# Mutation trials on a minibinder against an ester cyclase

The target is an ester cyclase from Pseudomonadota.

Target sequence: MNKPNVIPYGHPGFLAAYGAVWSSGDGALLASYFSVDARYVESSYNHSYDGREQIARFSRFMHAFSRDVKIEYVSHCGDTKLFALEWVWSGIATGPIRIDGVIYPASNTRYEIPGVAVCRANEDGEITYHRDYYDLLTLMRQLGIAPSQVE

Starting binder sequence: SAEETEEDREESKRLLAQMIDAADEFVKTKDELAFMELLFLAQLFIQIGSNDDEIKEKVKDALSRVKKKASEDDAKVLKSYIEAVAQ

Predicted complex (target, then binder):
């Protein structure tokens, strides 16, 4: 039923396990949490990642952008088919990042961003959809990036 | 320049191999994640401060191959990384 390295939502330890796999940068283990055709959406960058391969590549990018990456899932609500997770994302921004088409150099600053994920899962407990929401301006301030003025 | 250790030299070689792979992937597919990975690897290489001219030339070559295929704005970013490697 459960894979040895995967704890699905609705079971004790899901929050810790799911946060740990995102924090680890282990793309293969992360991919095992998702269905083959799962969709991951990062709403603040307006990017989507389809399928296990692209989701694993996004995890590698997170760990290229930062060292000491940590994802903590701190609360949750919902059921095994549709649930929401509150999270805190932190790290030290040692790499460059693209925001709204513009590449910013490493700030070399620590950041800590709260946010929410909305997730769906199938009958086997595989995540088929994960969409993150957070305040991009908060991240930009912590990275020392001023928002563009367009007027 | 700071004195380069054998450990630093081996890390520079490992970074170069990874940069070549990322550059090859970008040239073939224009993959955004390959592009951003290349920039990160180049930054790590610059932080080492390699004194090995042969490795530095190969790093600049990998960045230049991507710069040639990148958008105008991204090419400007790569130009600054190439200049930093040359120092």
């Amino acid at each position: 039923m459960n894979k040895p390295n995967v704890i699905p939502y609705g079971h004790p330890g899901f929050l810790a396990a799911y946060g740990a796999v995102w924090s680890s940068g282990d793309g293969a283990l992360l991919a095992s949490y998702f269905s083959v055709d799962a969709r991951y959406v990062e709403s603040s960058y307006n990017h989507s990642y389809d399928g296990r391969e692209q989701i694993a590549r996004f995890s590698r990018f997170m760990h290229a952008f930062s060292r000491d990456v940590k994802i903590e899932y701190v609360s949750h609500c919902g059921d095994t088919k549709l649930f929401a997770l509150e999270w805190v994302w932190s790290g030290i921004a040692t790499g460059p990042i693209r925001i709204d088409g513009v590449i910013y150099p490493a700030s070399n600053t620590r950041y800590e961003i709260p946010g929410v994920a909305v997730c769906r899962a199938n009958e086997d407990g595989e995540i088929t959809y994960h969409r993150d929401y957070y305040d991009l301006l908060t991240l930009m301030r912590q990275l020392g990036i001023a928002p563009s003025q367009v007027e | 320049s700071a004195e380069e250790t054998e450990e630093d030299r081996e890390e520079s070689k490992r970074l170069l191999a990874q940069m070549i792979d990322a550059a090859d992937e970008f040239v073939k597919t224009k993959d955004e994640l390959a592009f951003m990975e290349l920039l990160f690897l180049a930054q790590l290489f610059i932080q080492i401060g390699s004194n090995d001219d042969e490795i530095k030339e190969k790093v600049k070559d990998a960045l230049s191959r991507v710069k040639k295929k990148a958008s105008e704005d991204d090419a400007k970013v790569l130009k600054s990384y190439i200049e930093a490697v040359a120092q």

All structures and binding changes described here are computational predictions, not measurements.

## Trial 1: p.Leu44Arg

The starting binder is the first reference, and its Leu44, on helix 2, has no lasting contact with the target. Predicted binding after p.Leu44Arg improves greatly, and this design becomes the reference. Arg44 hydrogen bonds to the backbone of target His63 and Ser66 and rests against Ala64. A target helix ends here, so its exposed carbonyl oxygens probably suit a long, positively charged hydrogen bond donor.

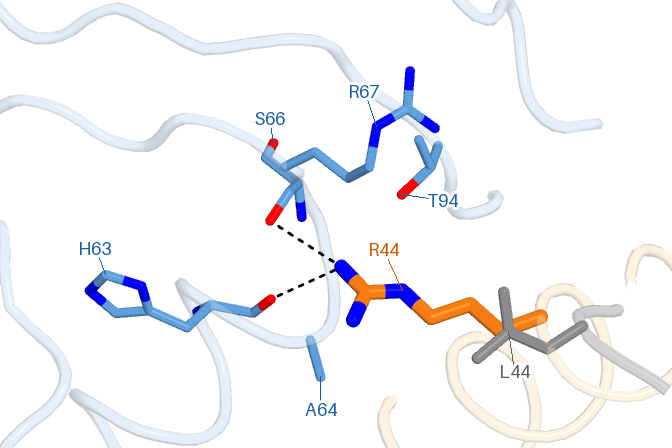
Binder p.Leu44Arg, with the old side chain gray, the new one orange, and target His63, Ala64, Ser66, Arg67 and Thr94 blue. Here and below, any dashes link polar atoms that lie close in one sampled model; the description keeps to bonds found in a majority of the models.

## Trial 2: p.Gln47Leu

Binder Gln47, on helix 2, only grazes target Thr94 and Asn108. As for p.Gln47Leu, the binder ends up with worse predicted binding, and the reference stays. Leu47 finds no stable partner, binder Met36 and Leu39 lose contact with target Pro96, and Met36 also leaves Phe61. This polar edge may suit an amide better than a hydrocarbon.

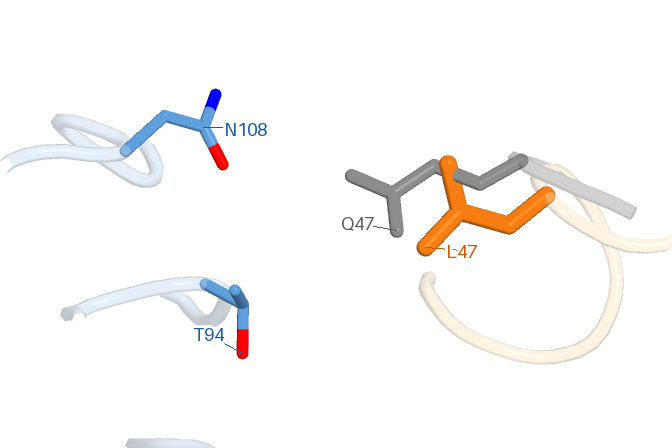
Binder p.Gln47Leu with target Thr94 and Asn108.

## Trial 3: p.Gln43Met

In the reference, Gln43 on helix 2 lies against target Ala106. With p.Gln43Met, the binder is predicted to bind the target far less readily, so Gln43 stays. Met43 leans on target Thr94 and Gly95, while binder Arg44 loses its Ser66 hydrogen bond and its Ala64 contact. A long nonpolar side chain against this target loop may displace the neighbouring arginine.

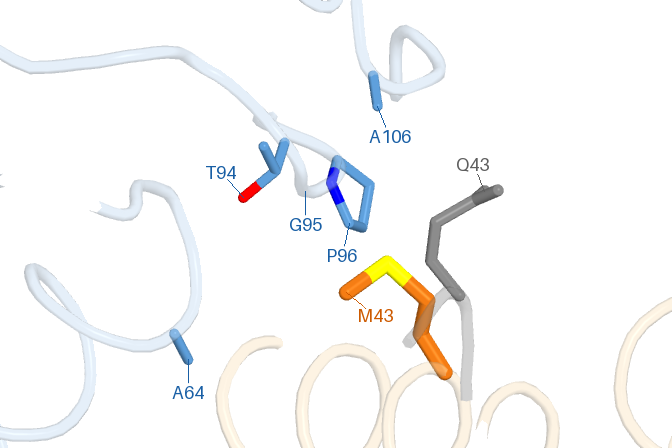
Binder p.Gln43Met with target Ala64, Thr94, Gly95, Pro96 and Ala106.

## Trial 4: p.Phe40Leu

Binder Phe40, on helix 2, sits among target Phe61, Ala64, Phe65, Gly95 and Pro96. Modelled binding after p.Phe40Leu remains comparable, and the reference is unchanged. Leu40 reaches the same residues, although binder Arg44 loses its hydrogen bonds to the target backbone. The aromatic ring appears dispensable on this nonpolar patch.

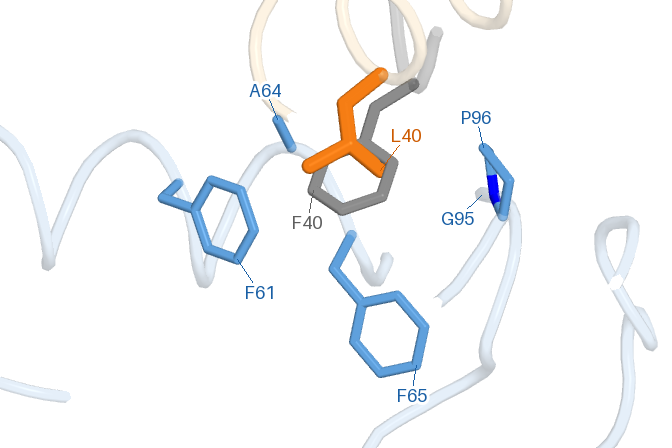
Binder p.Phe40Leu with target Phe61, Ala64, Phe65, Gly95 and Pro96.

## Trial 5: p.Gln43Ser

This mutation shortens binder Gln43, which touches target Ala106. With p.Gln43Ser, the binder ends up binding better in the prediction, and Ser43 joins Arg44 in the reference. Serine hydrogen bonds to the backbone of target Thr94, while binder Arg44 leaves target Ala64 and lies near Arg67. A small polar group probably fits beside this loop more easily than glutamine or methionine.

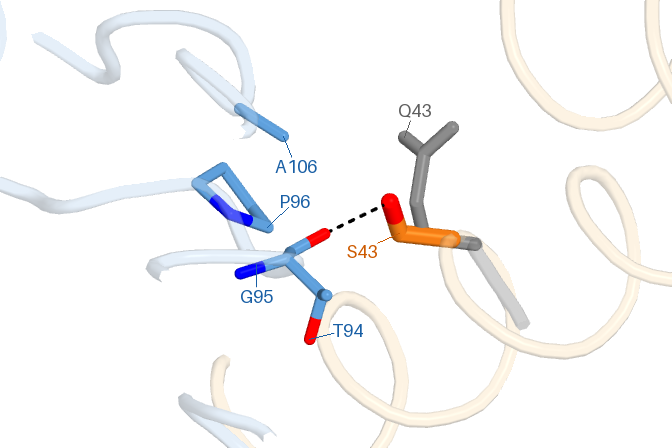
Binder p.Gln43Ser with target Thr94, Gly95, Pro96 and Ala106.

## Trial 6: p.Val59Thr

Binder Val59, on helix 3, makes no persistent target contact. Carrying p.Val59Thr, the binder is expected to bind the target as before, and the mutation is not kept. Thr59 does not engage the target either, which likely explains why a swap between similarly shaped residues matters little.

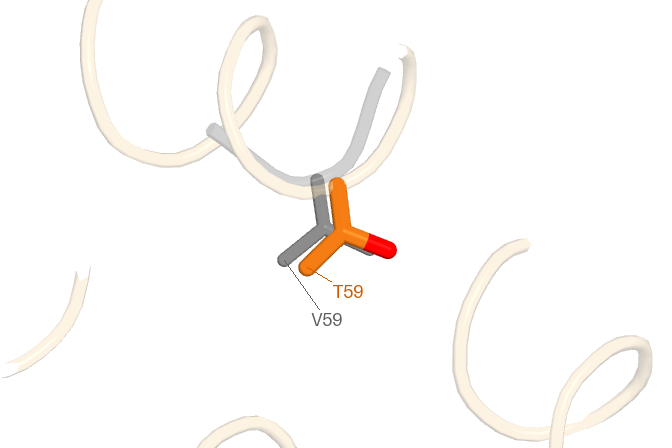
Binder p.Val59Thr, with no target residue near enough to show.

## Trial 7: p.Arg44Ala

Binder Arg44 hydrogen bonds to the backbone of target His63 and Ser66 and lies against Arg67, despite their like charges. Predicted binding after p.Arg44Ala deteriorates sharply, so arginine stays. Ala44 has no stable contact, and a new salt bridge from binder Glu37 to target Arg57 does not compensate. The lost backbone bonds are the likely cost.

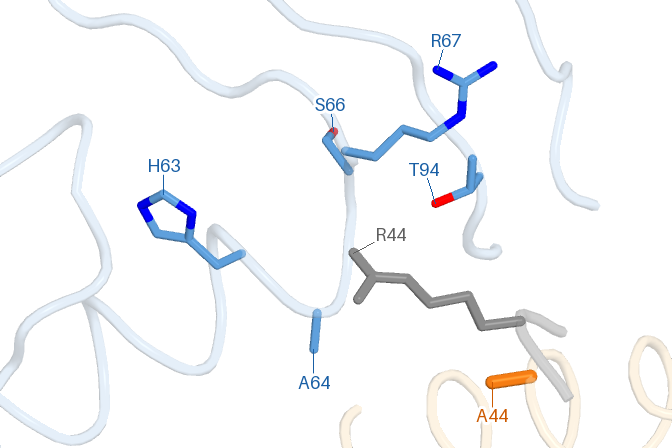
Binder p.Arg44Ala with target His63, Ala64, Ser66 and Arg67.

## Trial 8: p.Leu33Tyr

Binder Leu33, early in helix 2, nestles against target Tyr49, Arg57 and Phe61. As for p.Leu33Tyr, computed binding ends up far worse, and the reference holds. Tyr33 keeps those partners and hydrogen bonds to the backbone of target Ser48. However, binder Met36 loses target Pro96 and Ile97, and binder Phe40 loses Gly95, suggesting that the larger ring levers helix 2 away from that stretch.

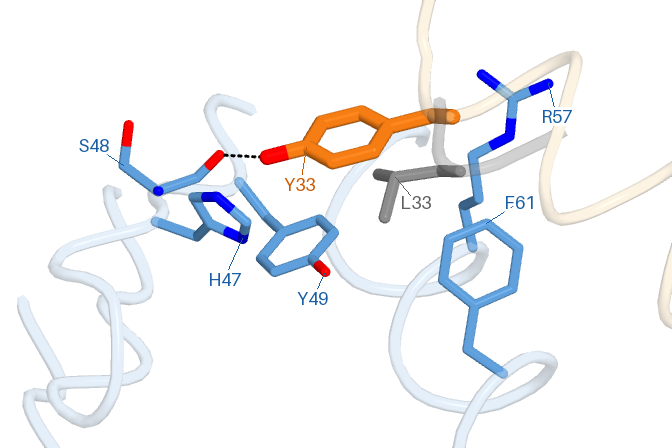
Binder p.Leu33Tyr with target His47, Ser48, Tyr49, Arg57 and Phe61.

## Trial 9: p.Val77Ile

Binder Val77, on helix 4, touches target Ile103. With p.Val77Ile, the binder is predicted to bind less readily, so valine stays. Ile77 still meets Ile103, but binder Phe35 no longer does, and binder Leu33 trades target Arg57 for His47. The extra methyl group may crowd the packing around Ile103, outweighing contacts gained elsewhere.

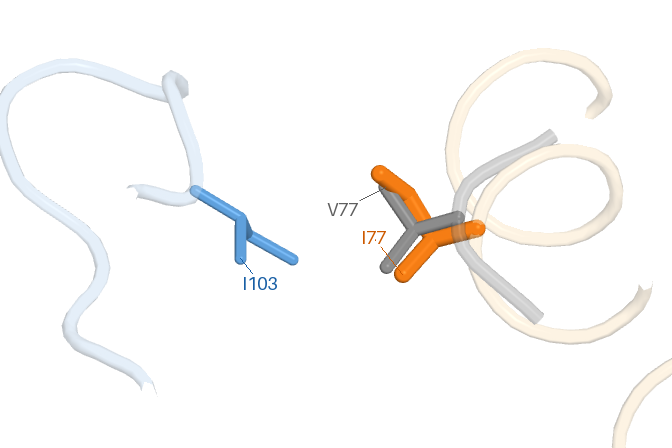
Binder p.Val77Ile with target Ile103.

## Trial 10: p.Arg44Lys

Lysine replaces binder Arg44, the hydrogen bond donor to the backbone of target His63 and Ser66. Modelled binding after p.Arg44Lys remains comparable, and the reference keeps arginine. Lys44 makes the same backbone bonds and touches target Ala64. The site seems to need a long, positive donor, which either residue supplies.

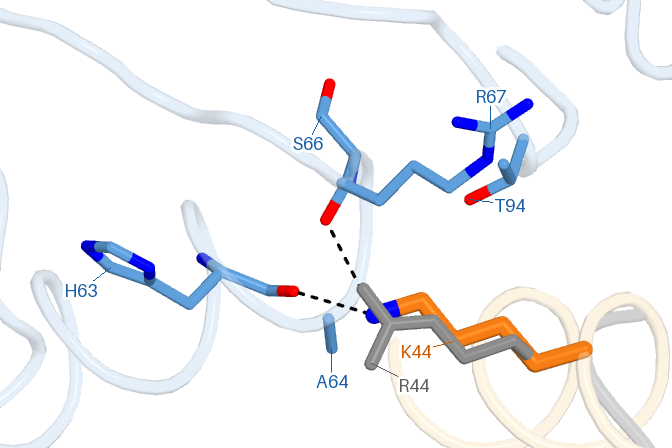
Binder p.Arg44Lys with target His63, Ala64, Ser66 and Arg67.

## Trial 11: p.Phe35Glu

Binder Phe35, on helix 2, rests on target Ile103. As for p.Phe35Glu, the binder ends up with much worse predicted binding, and the mutation is dropped. Glu35 forms a salt bridge with target Arg98 but leaves Ile103, and binder Leu39 and Arg44 lose their links to Pro96 and His63, respectively. Arg98 already has acidic partners, so another probably cannot repay the lost hydrophobic packing.

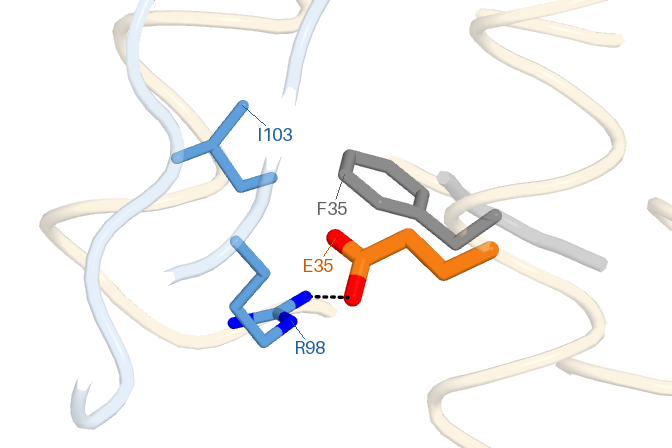
Binder p.Phe35Glu with target Arg98 and Ile103.

## Trial 12: p.Phe40Gln

An amide replaces the ring of binder Phe40, which contacts target Phe61, Ala64, Phe65, Gly95 and Pro96. Carrying p.Phe40Gln, the binder is expected to bind less readily, and the reference stands. Gln40 keeps those neighbours and hydrogen bonds to the backbone of Phe65 and Pro96, while binder Phe35 and Leu39 lose target Ile103 and Pro96, respectively. Stripping water from an amide in this nonpolar patch may cost more than the bonds return.

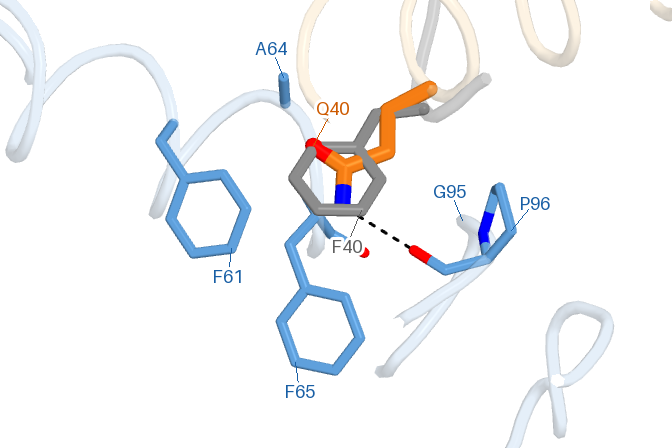
Binder p.Phe40Gln with target Phe61, Ala64, Phe65, Gly95 and Pro96.

## Trial 13: p.Arg44Glu

This mutation reverses the charge of binder Arg44, which bonds to target His63 and Ser66 beside the positive Arg67. Computed binding after p.Arg44Glu deteriorates greatly, so arginine remains. Glu44 makes no lasting contact, even with Arg67, and binder Met36 and Leu39 lose target Pro96. Glutamate cannot donate hydrogen bonds to backbone carbonyls, which apparently matter more here than the nearby charge.

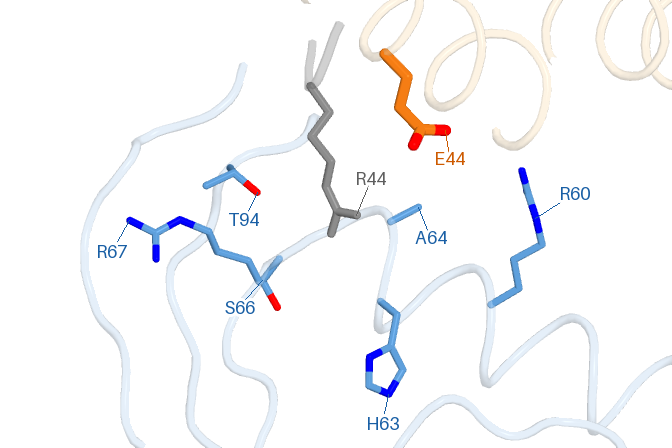
Binder p.Arg44Glu with target Arg60, His63, Ser66 and Arg67.

## Trial 14: p.Leu39Trp

Binder Leu39, on helix 2, fits against target Pro96 and Ile103. As for p.Leu39Trp, predicted binding ends up far worse, and leucine is retained. The mutant cannot be placed reliably on the target, so no contacts explain the result. The indole may simply be too large for the space.

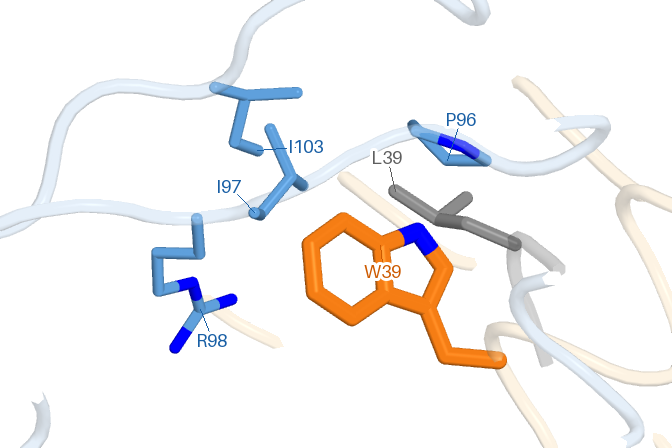
Binder p.Leu39Trp with target Pro96, Ile97, Arg98 and Ile103.

## Trial 15: p.Leu39Phe

A smaller aromatic residue than tryptophan now replaces binder Leu39 beside target Pro96 and Ile103. With p.Leu39Phe, the binder is predicted to bind far less readily, and the reference is unchanged. The modelled complex is again too uncertain to interpret. Together, the aromatic substitutions suggest a site with little room for a rigid ring.

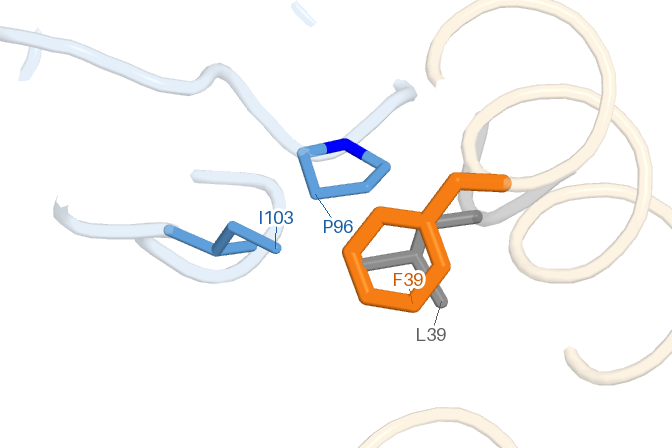
Binder p.Leu39Phe with target Pro96 and Ile103.

## Trial 16: p.Arg44Met

A long, uncharged side chain replaces binder Arg44, which reaches the backbone of target His63 and Ser66. Modelled binding after p.Arg44Met deteriorates steeply, and arginine stays. Met44 settles on no target residue. Since lysine substitutes well while alanine, glutamate and methionine do not, length probably helps only when it delivers a positive hydrogen bond donor.

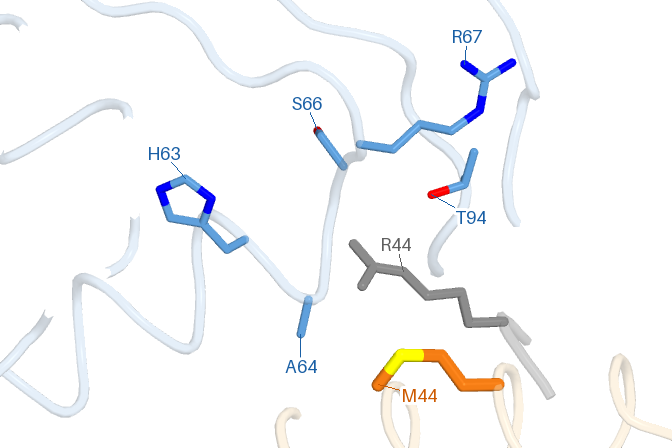
Binder p.Arg44Met with target His63, Ala64, Ser66 and Arg67.

## Trial 17: p.Phe40Gly

Glycine replaces binder Phe40, whose ring meets target Phe61, Ala64, Phe65, Gly95 and Pro96. As for p.Phe40Gly, the binder ends up with better predicted binding and becomes the reference. Gly40 only brushes Ala64, Gly95 and Pro96. On binder helix 1, Asp21 gains a salt bridge to target Arg57, and Glu25 packs against that arginine. Binder Asp31 switches from Arg57 to target Gln54, and binder Ser43 loses its Thr94 bond.

Removing the side chain may let the binder settle differently, whereas leucine and glutamine still fill the space. This is tentative, since similar helix 1 contacts also appear with Gln40.

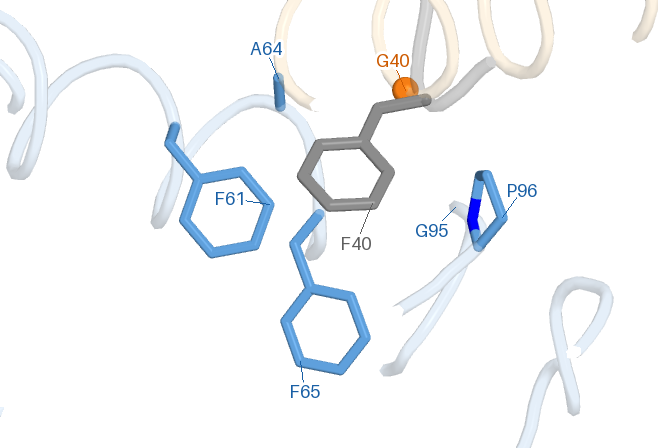
Binder p.Phe40Gly with target Phe61, Ala64, Phe65, Gly95 and Pro96.

## Trial 18: p.Glu32Asp

Binder Glu32, at the start of helix 2, lies along target Arg98 and forms a salt bridge with it. Carrying p.Glu32Asp, the binder is expected to bind about as before, and glutamate stays. Asp32 preserves both interactions, suggesting that charge matters more than length here.

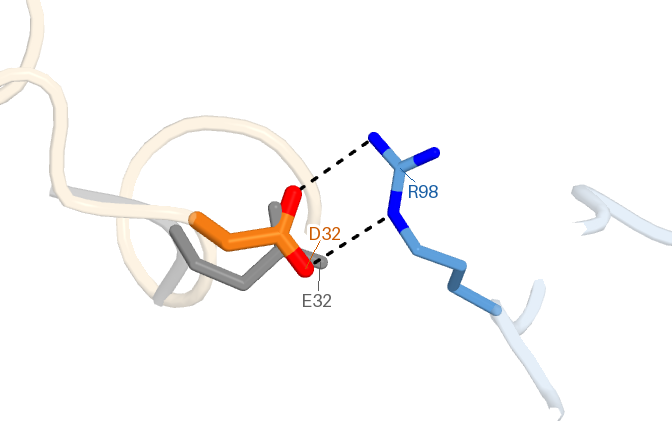
Binder p.Glu32Asp with target Arg98.

## Trial 19: p.Met36Ile

Binder Met36, on helix 2, reaches target Phe61, Pro96, Ile97, Arg98 and Ile103. Predicted binding after p.Met36Ile deteriorates, so methionine is kept. Ile36 retains all these partners except Arg98, which also loses its packing with binder Glu32. Flexible, unbranched methionine probably follows this pocket better than a shorter, branched side chain.

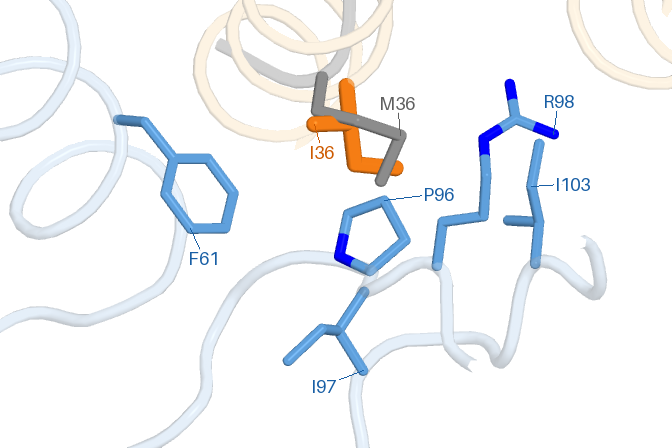
Binder p.Met36Ile with target Phe61, Pro96, Ile97, Arg98 and Ile103.

## The resulting design

The best design is the reference from trial 17, carrying p.Phe40Gly/p.Gln43Ser/p.Leu44Arg. It is predicted to bind far better than the starting binder, and its interface is modelled with confidence.

Final binder sequence: SAEETEEDREESKRLLAQMIDAADEFVKTKDELAFMELLGLASRFIQIGSNDDEIKEKVKDALSRVKKKASEDDAKVLKSYIEAVAQ

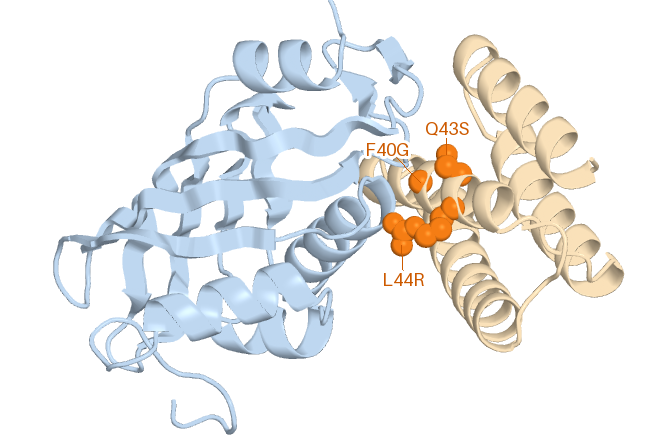
The final complex, with the target pale blue, the binder pale orange and the side chains that differ from the start as orange spheres.

## What this target wants from a binder

The predictions favor a hydrophobic core carried by binder helix 2. Leu33 meets target Tyr49, Phe58 and Phe61, Met36 spans target Phe61 and Pro96 to Arg98, and binder Phe35, Met36 and Leu39 surround target Ile103 together with Val77 of helix 4. Acidic binder residues border this core: Asp21 and Glu37 pair with target Arg57 and Arg60, while Asp74 and either acid at position 32 pair with target Arg98.

Further along helix 2, the predictions favor arginine or lysine at position 44, bonding to the backbone of target His63 and Ser66. Glycine does best of the residues tried at 40, and serine at 43, although the serine's hydrogen bond does not persist alongside Gly40.

They disfavor aromatic rings at binder positions 33 and 39, isoleucine at 36 or 77, glutamate at 35, glutamine at 40, and the nonpolar replacements tried at 43 and 47. An added hydrogen bond or salt bridge is a poor trade in these models when core packing is lost, and every variant that removes the positive donor at 44 is predicted to bind far worse.